The target is a glyoxalase-like domain-containing protein from Actinomycetota, shown here as what may be a single domain: MSIGKFLAAVMDCRDPLALSTFWQQILGGDVDSQTATAEWVALSGVPGLGYLGFQKVPEKKVVKNRVHFDVDVESIDDAVVLAVAIGAKRVAGVVEEQTNYFQVMLDPEDNEFCFILRKKK

The starting design is a 65-residue minibinder: DLVEEILYGLRGKKDKNGRYPRVIYKKSEISPEEVEAVAKRLREYIDIEVDEDDDRVYFQRKEKQ

Predicted structure:
Amino acid sequence: MSIGKFLAAVMDCRDPLALSTFWQQILGGDVDSQTATAEWVALSGVPGLGYLGFQKVPEKKVVKNRVHFDVDVESIDDAVVLAVAIGAKRVAGVVEEQTNYFQVMLDPEDNEFCFILRKKK
Amino acid sequence: DLVEEILYGLRGKKDKNGRYPRVIYKKSEISPEEVEAVAKRLREYIDIEVDEDDDRVYFQRKEKQ
């Protein structure tokens, strides 16, 4: 029995509108235009996640994030090209593991996330 | 810093065949001079192999003997 139920992920950020636009292109979902402000944007209907919020904070990122998203893709090369075109950066080379490949990325505010390509069984 | 990022990618556990994860670059993404400098710095921390094929460079931890 858990204490509560998962409700949403929220990213603290400097520019909620810009960062939510980036993540909408990565993950999908719809901007909740009724509540969007310079201080808060939400994406709803994000496949696999549901609700993703973006909350303005004054602090810059200074250390590696302790939470990150893994984003399932069919081609790392294609995903990187598309993501870089909208403001992401690639970090290091592709890592090959036993069951997958992964590519560490930075979003436009330097939050780490990974593209994951699962190997065929 | 490339060295730190490659070290991060190399931290994974061995697969069922006893092989460590590989960090892979296209040769268009890293120059031969960068490969040499990075490999030299990586060896200050861990034993690594550097391999190449026509298109790619691979960094991987060495097996202990």

The site centers on the target stretch from R90 to Q98, which runs from a loop through a strand (V94 to E96) and into another loop. Nearby are target K64 in a loop, D77 in a helix, and Y101, F102 and V104 in a strand. The binder pairs its first strand with the target's, through backbone hydrogen bonds from R22 to target E96 and from I24 to target V94, while its first helix lies alongside. All structures and effects described here are model predictions, untested by experiment.

Each variant is compared with the parent sequence, the best design up to that point. Changes are always in the binder, and residues mentioned with numbers of 64 or higher belong to the target.

## Variant 1: positions 16 and 63

K16S with E63D gives a better predicted binder. In its loop, K16 only grazes target Q98, whereas the short serine hydrogen-bonds to it. Position 63 makes no lasting contact as either acid, so the new bond is the likelier explanation, although the changes are not separated. Both enter the parent sequence.

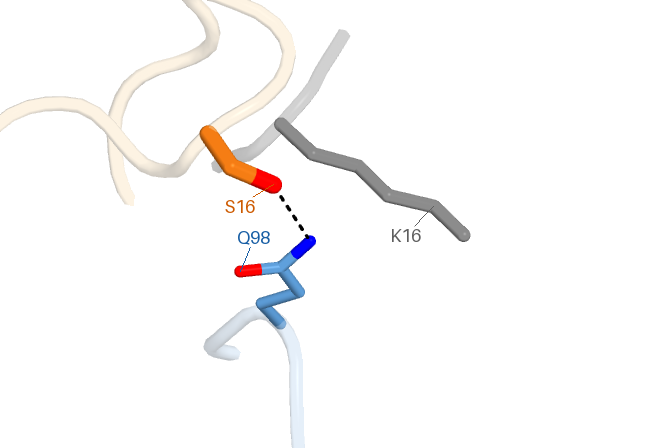
K16S beside target Q98, with the old side chain gray, the new one orange and target residues blue. The close-ups each come from a single predicted structure, whose polar contacts are dashed; only those that persist from model to model count as bonds in the text.

## Variant 2: positions 9 and 23

G9Y and V23R together are expected to hurt badly. In the parent sequence, G9 in the first helix sits at the edge of contact with target V95, and V23 in the first strand rests against target G93. The variant cannot be placed reliably on the target. Two large side chains may crowd this mostly nonpolar patch, and arginine also brings a charge. The parent sequence stays.

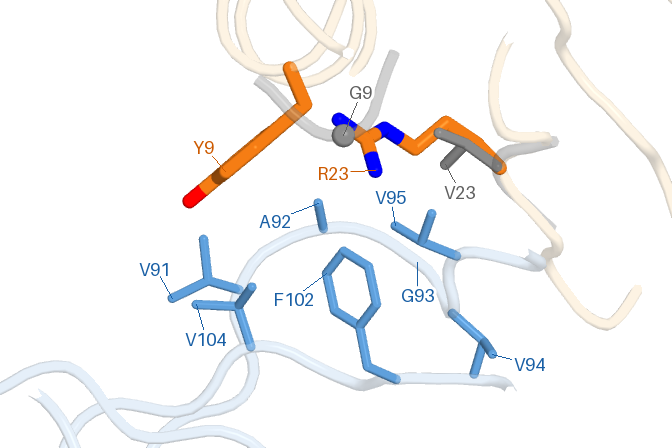
V23R and G9Y near target G93, V95 and F102.

## Variant 3: positions 25 and 29

With Y25D and E29R, predicted affinity is much lower. Y25, in the first strand, covers target A92 and G93 and hydrogen-bonds to the G93 backbone, while E29, in the following loop, forms a salt bridge with target R90. No trustworthy complex emerges, plausibly because aspartate cannot replace the ring and arginine turns attraction into repulsion. Neither change is kept.

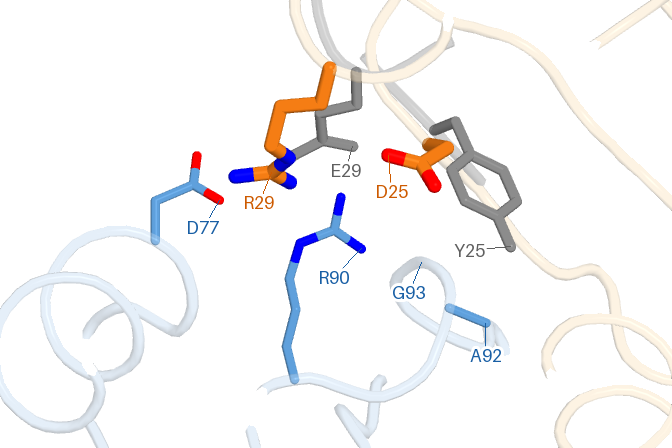
Y25D and E29R near target R90, A92 and G93.

## Variant 4: positions 15 and 17

The predicted effect of D15S with N17T is negative. In this loop, serine 15 touches target Q98 as the aspartate does, threonine 17 loses the asparagine's faint contact with it, and S16 gains a backbone hydrogen bond to it. These contacts do not explain the decline. The pair is dropped.

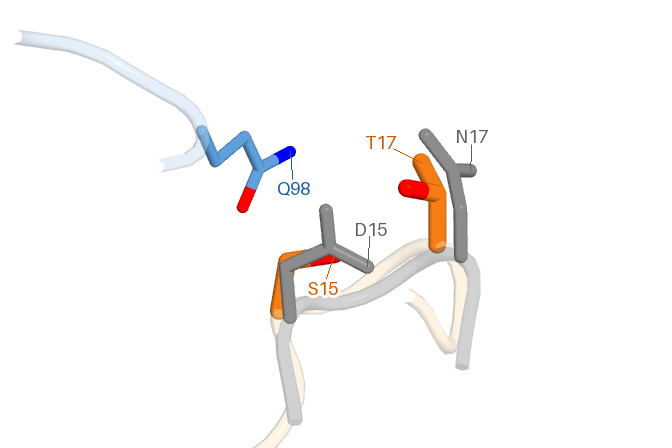
D15S and N17T beside target Q98.

## Variant 5: positions 5, 16, 22 and 24

E5L, S16K, R22L and I24A make a far poorer predicted binder, with no dependable placement. The changes remove side chains behind the hydrogen bonds from E5 to the target A92 backbone and from S16 to target Q98, as well as the R22 salt bridge with target E96. They also shrink I24 in the paired strand. Any of these could matter, and none is kept.

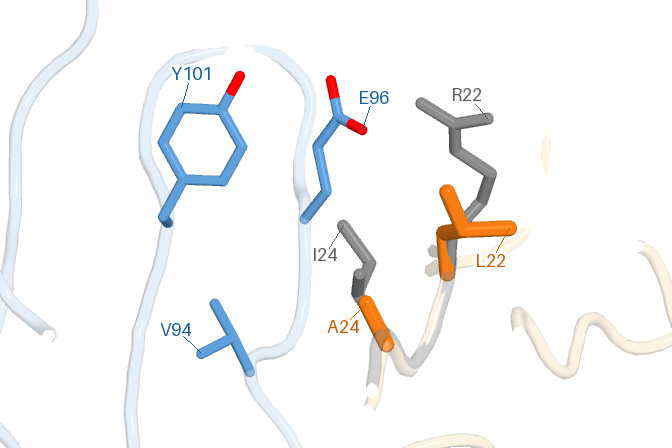
R22L and I24A near target V94, E96 and Y101.

## Variant 6: positions 22 and 23

R22Y with V23I is expected to hurt. Tyrosine keeps the backbone bond to target E96 and still lies against it, but cannot form the salt bridge. Isoleucine reaches target V95 as well as G93, and binder Y8 now meets target V104. The added packing apparently fails to repay the lost charge pair, so the parent sequence stands.

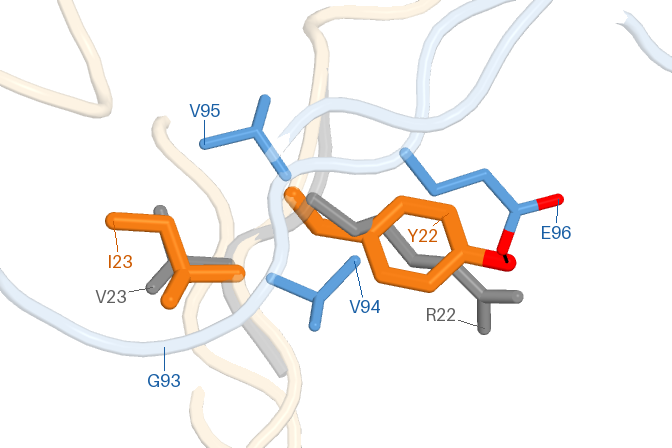
R22Y and V23I along target G93 to E96.

## Variant 7: positions 24 and 29

Predicted affinity is lower with I24F and E29Q. Phenylalanine preserves the backbone bond to target V94 and adds contacts with V94, E96 and Y101. Neutral glutamine, however, gives up the salt bridge and hardly reaches target R90. That loss may outweigh the ring's contacts, though the ring itself could also be a poor fit. Both changes are set aside.

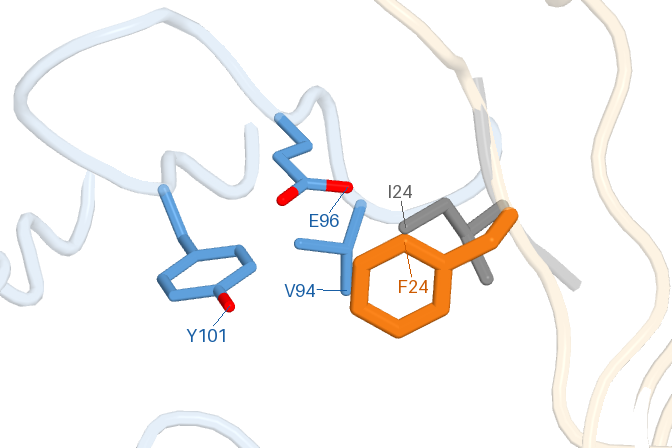
I24F near target V94, E96 and Y101.

## Variant 8: positions 22, 23, 25 and 26

For R22M, V23A, Y25F and K26R, the predicted effect is strongly negative, and the binder's position is uncertain. All lie in the first strand. Methionine cannot form a salt bridge with target E96, alanine offers less surface to target G93, and phenylalanine lacks the hydroxyl for bonding to the G93 backbone. Arginine retains the charge that K26 pairs with target D77. The losses may add up, and the variant is discarded.

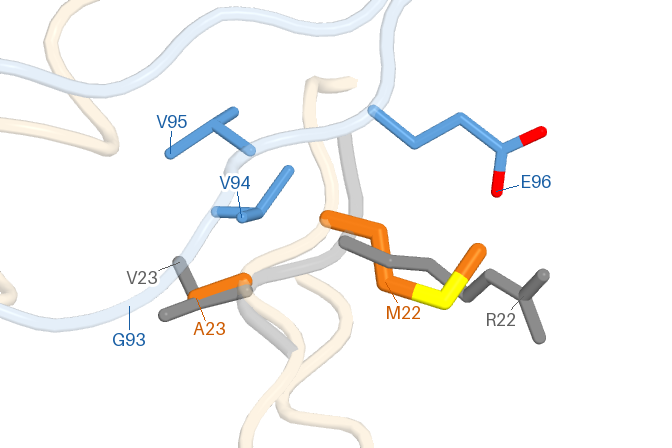
R22M and V23A along target G93 to E96.

## Variant 9: positions 26 and 29

K26N with E29Q is a poorer predicted binder. The salt bridges from K26 to target D77 and from E29 to target R90 both fade to glancing contacts. Amides are polar but uncharged, which suggests that this end of the site rewards complementary charge. The parent sequence is retained.

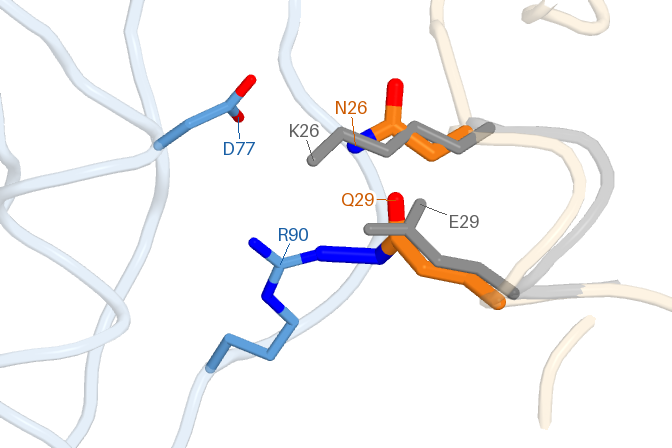
E29Q and K26N near target R90 and D77.

## Variant 10: positions 9 and 33

G9L and E33K are expected to help. Where glycine scarcely reaches target V95, leucine settles against it, although binder E5 loses its contact with target V91. Position 33, in the second helix, has no stable target contact before or after. Leucine probably contributes by covering a hydrophobic surface, and it also suits a helix better than glycine does. Both changes join the parent sequence.

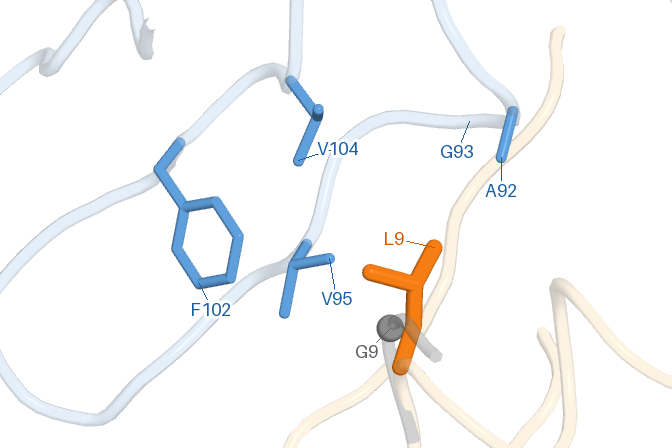
G9L near target V95, F102 and V104.

## Variant 11: positions 5 and 29

The predicted effect of E5R with E29R is negative. Arginine 5 lies against target V91 and A92, improving on the glutamate's marginal contact. Arginine 29 touches target R90 and hydrogen-bonds to the A92 backbone, but puts like charges together where there was a salt bridge. That repulsion is the likely cost, and neither change is carried forward.

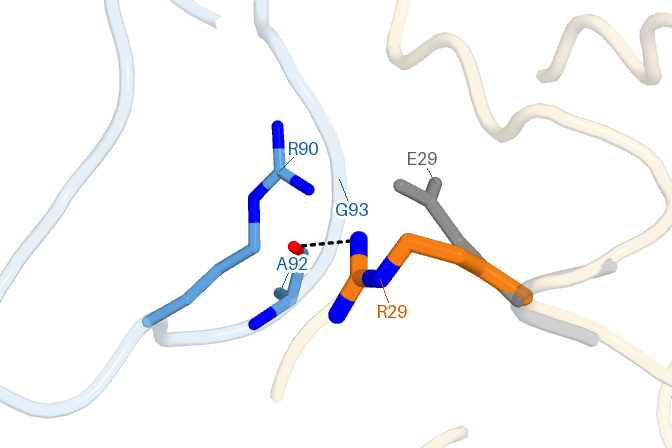
E29R near target R90, A92 and G93.

## Variant 12: positions 15 and 23

D15V and V23K give much lower predicted affinity, with no reliable bound arrangement. They replace the aspartate beside target Q98 and the valine against target G93. As in variant 2, position 23 receives a long, charged side chain, which may be hard to bury between the two proteins. The parent sequence is unchanged.

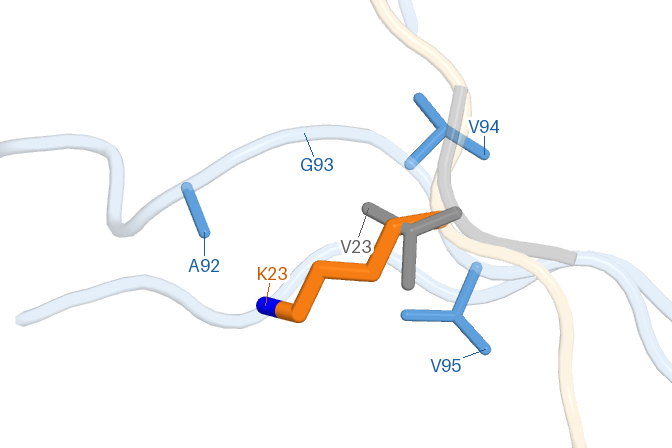
V23K beside target A92 to V95.

## Variant 13: positions 24 and 29

I24A with E29D is expected to hurt greatly. Yet the backbone bond from position 24 to target V94 survives, as does the salt bridge from position 29 to target R90. Binder E5 and L9 even gain contacts with target V91 and F102, and binder R56 forms a salt bridge with target D77. The contacts do not account for the result. One possibility is that alanine, a weaker strand former than isoleucine, destabilizes the pairing. The changes are dropped.

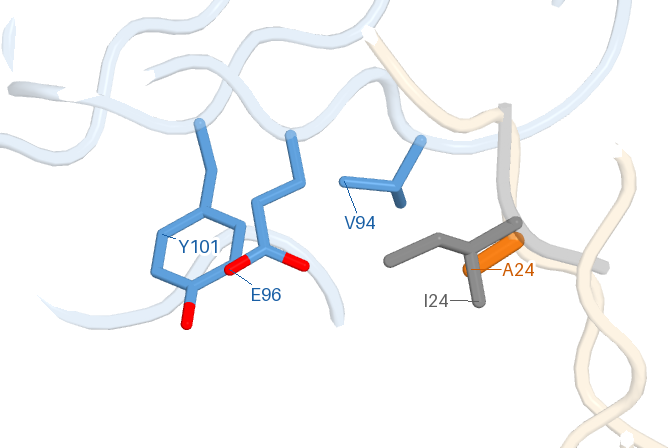
I24A near target V94, E96 and Y101.

## Variant 14: positions 9, 22, 23 and 26

Combining L9H, R22L, V23E and K26I yields a far poorer predicted binder that cannot be confidently positioned. The leucine against target V95 becomes polar, the valine against target G93 becomes charged, and the salt bridge partners of target E96 and D77 become hydrophobic. Each looks chemically mismatched, but their shares cannot be separated. None is adopted.

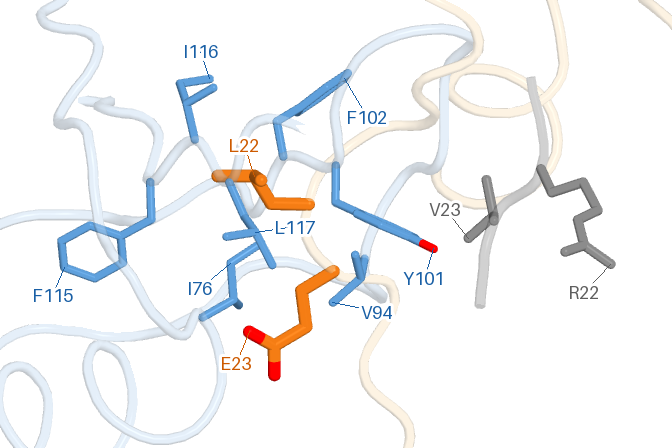
R22L and V23E, with the variant laid onto the earlier design's pose and target residues including V94, Y101 and F102 drawn.

## Variant 15: positions 36, 38, 48 and 56

With E36K, V38I, I48V and R56Y, predicted affinity is higher. Positions 36 and 38 are in the second helix, 48 in the second strand and 56 in the third. None of the new side chains holds a contact with the target, and position 56 loses a slight one with target D77. The first helix, however, gains contacts: L2 with target A92, E5 with V91 and L9 with F102. The effect may be indirect, through a shift in how the binder's fold presents that helix. All four changes enter the parent sequence.

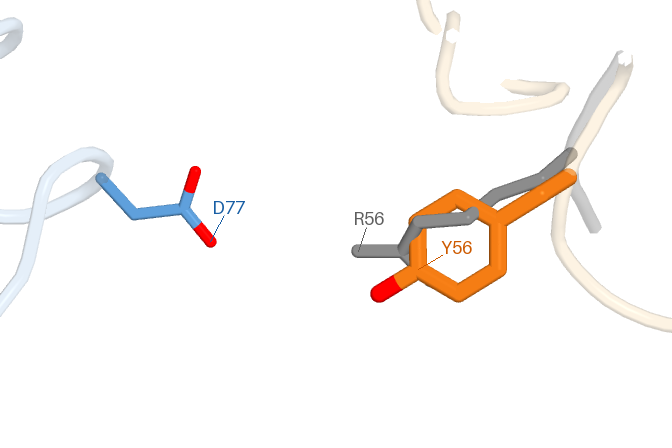
R56Y near target D77.

## Variant 16: positions 24 and 26

The predicted effect of I24E with K26V is strongly negative, and no convincing complex results. Glutamate puts a negative charge in the strand paired with target V94, near the acidic target E96, while valine cannot keep the salt bridge with target D77. Either could disrupt the interface. The parent sequence remains.

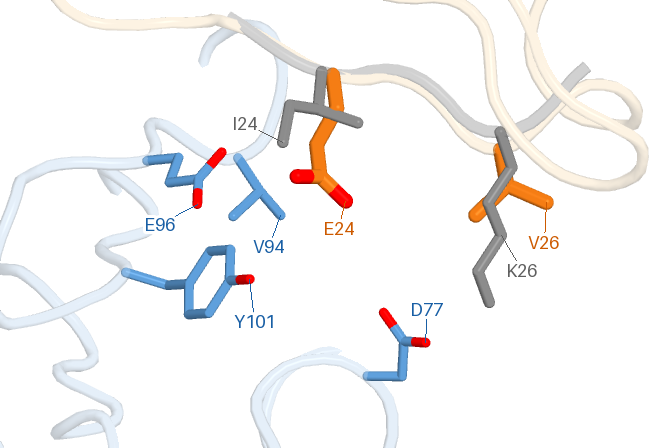
I24E and K26V near target D77, V94, E96 and Y101.

## Variant 17: positions 5 and 24

E5Y with I24A is a much poorer predicted binder. Tyrosine extends the contact at position 5 from target V91 to K64 and V104, binder Y8 meets K64, and alanine keeps the backbone bond to target V94. Nothing here explains the drop, but every variant containing I24A fares very poorly, which casts suspicion on shrinking that side chain. Neither change is kept.

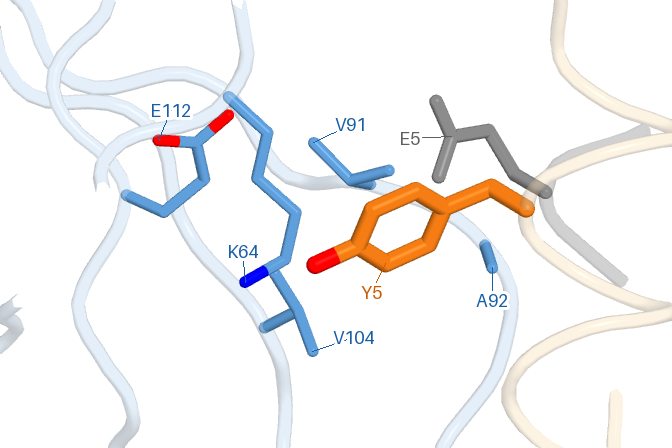
E5Y near target K64, V91 and V104.

## Variant 18: positions 5, 23, 25 and 29

E5D, V23I, Y25I and E29R are together expected to hurt. Aspartate 5 maintains contact with target V91, and isoleucine 23 again adds target V95. Isoleucine 25, though, only brushes target G93, losing the tyrosine's hydrogen bond and its contact with A92. Arginine 29 bonds to the target A92 backbone but again faces the like charge of R90. The losses at 25 and 29 probably dominate, and the variant is set aside.

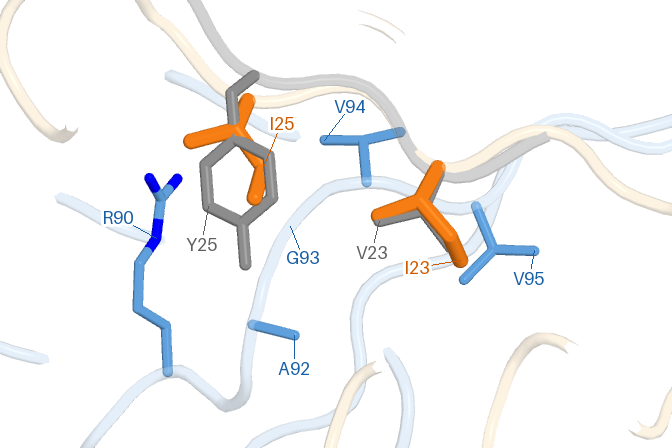
V23I and Y25I near target R90 and A92 to V95.

## Variant 19: positions 5, 9, 15 and 25

Predicted affinity is lower with E5A, L9R, D15E and Y25F. Alanine 5 makes only slight contact with target V91 and A92. Arginine 9 still lies against target V95 and F102, but brings charge to a hydrophobic patch. Glutamate 15 hydrogen-bonds to the target Q98 backbone while approaching the like-charged E97. Phenylalanine 25 covers target A92 and G93 without the tyrosine's hydrogen bond. Binder N17 and I24 gain contacts with target Q98 and Y101, respectively, apparently too little to compensate. The parent sequence stays.

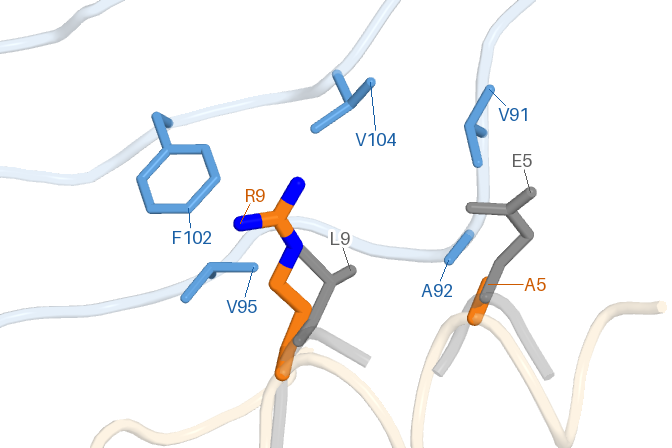
L9R and E5A near target V91, A92, V95 and F102.

## The final design

The best design overall is variant 15, a far better predicted binder than the start, with a confidently modelled interface. It carries G9L, K16S, E33K, E36K, V38I, I48V, R56Y and E63D.

Its sequence is: DLVEEILYLLRGKKDSNGRYPRVIYKKSEISPKEVKAIAKRLREYIDVEVDEDDDYVYFQRKDKQ

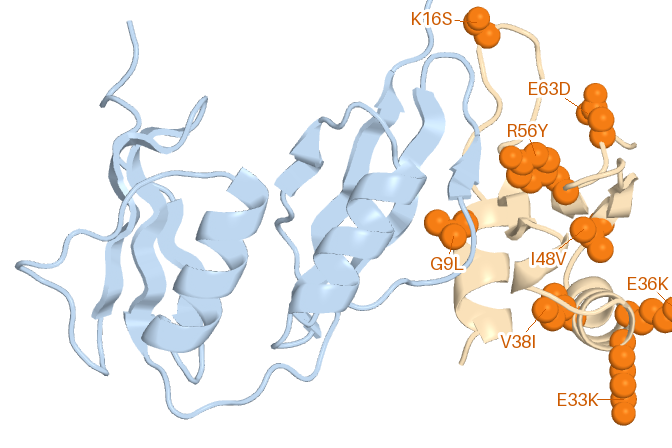
The final complex, with the target pale blue, the binder pale orange and side chains that differ from the start as orange spheres.

The predictions favor a binder strand paired with target V94 and E96 through the backbones of positions 24 and 22. Along it, they favor a compact hydrophobic residue such as valine at 23, isoleucine at 24, and tyrosine at 25 to cover target A92 and hydrogen-bond to G93. Complementary charges flank this core, with binder R22 facing target E96, K26 facing D77 and E29 facing R90.

Beside the strand, the favored design has leucine at 9 against target V95 and F102, with L2 and E5 resting on target A92 and V91. In the loop, D15 and a small hydrogen-bonding serine at 16 meet target Q98.

The predictions argue against charge at 23, alanine or glutamate at 24, loss of the tyrosine at 25, and neutralizing or reversing the salt bridges. Extra contacts alone do not ensure higher predicted affinity. Since every variant combines changes, these preferences are inferences from recurring patterns, with no single change tested alone.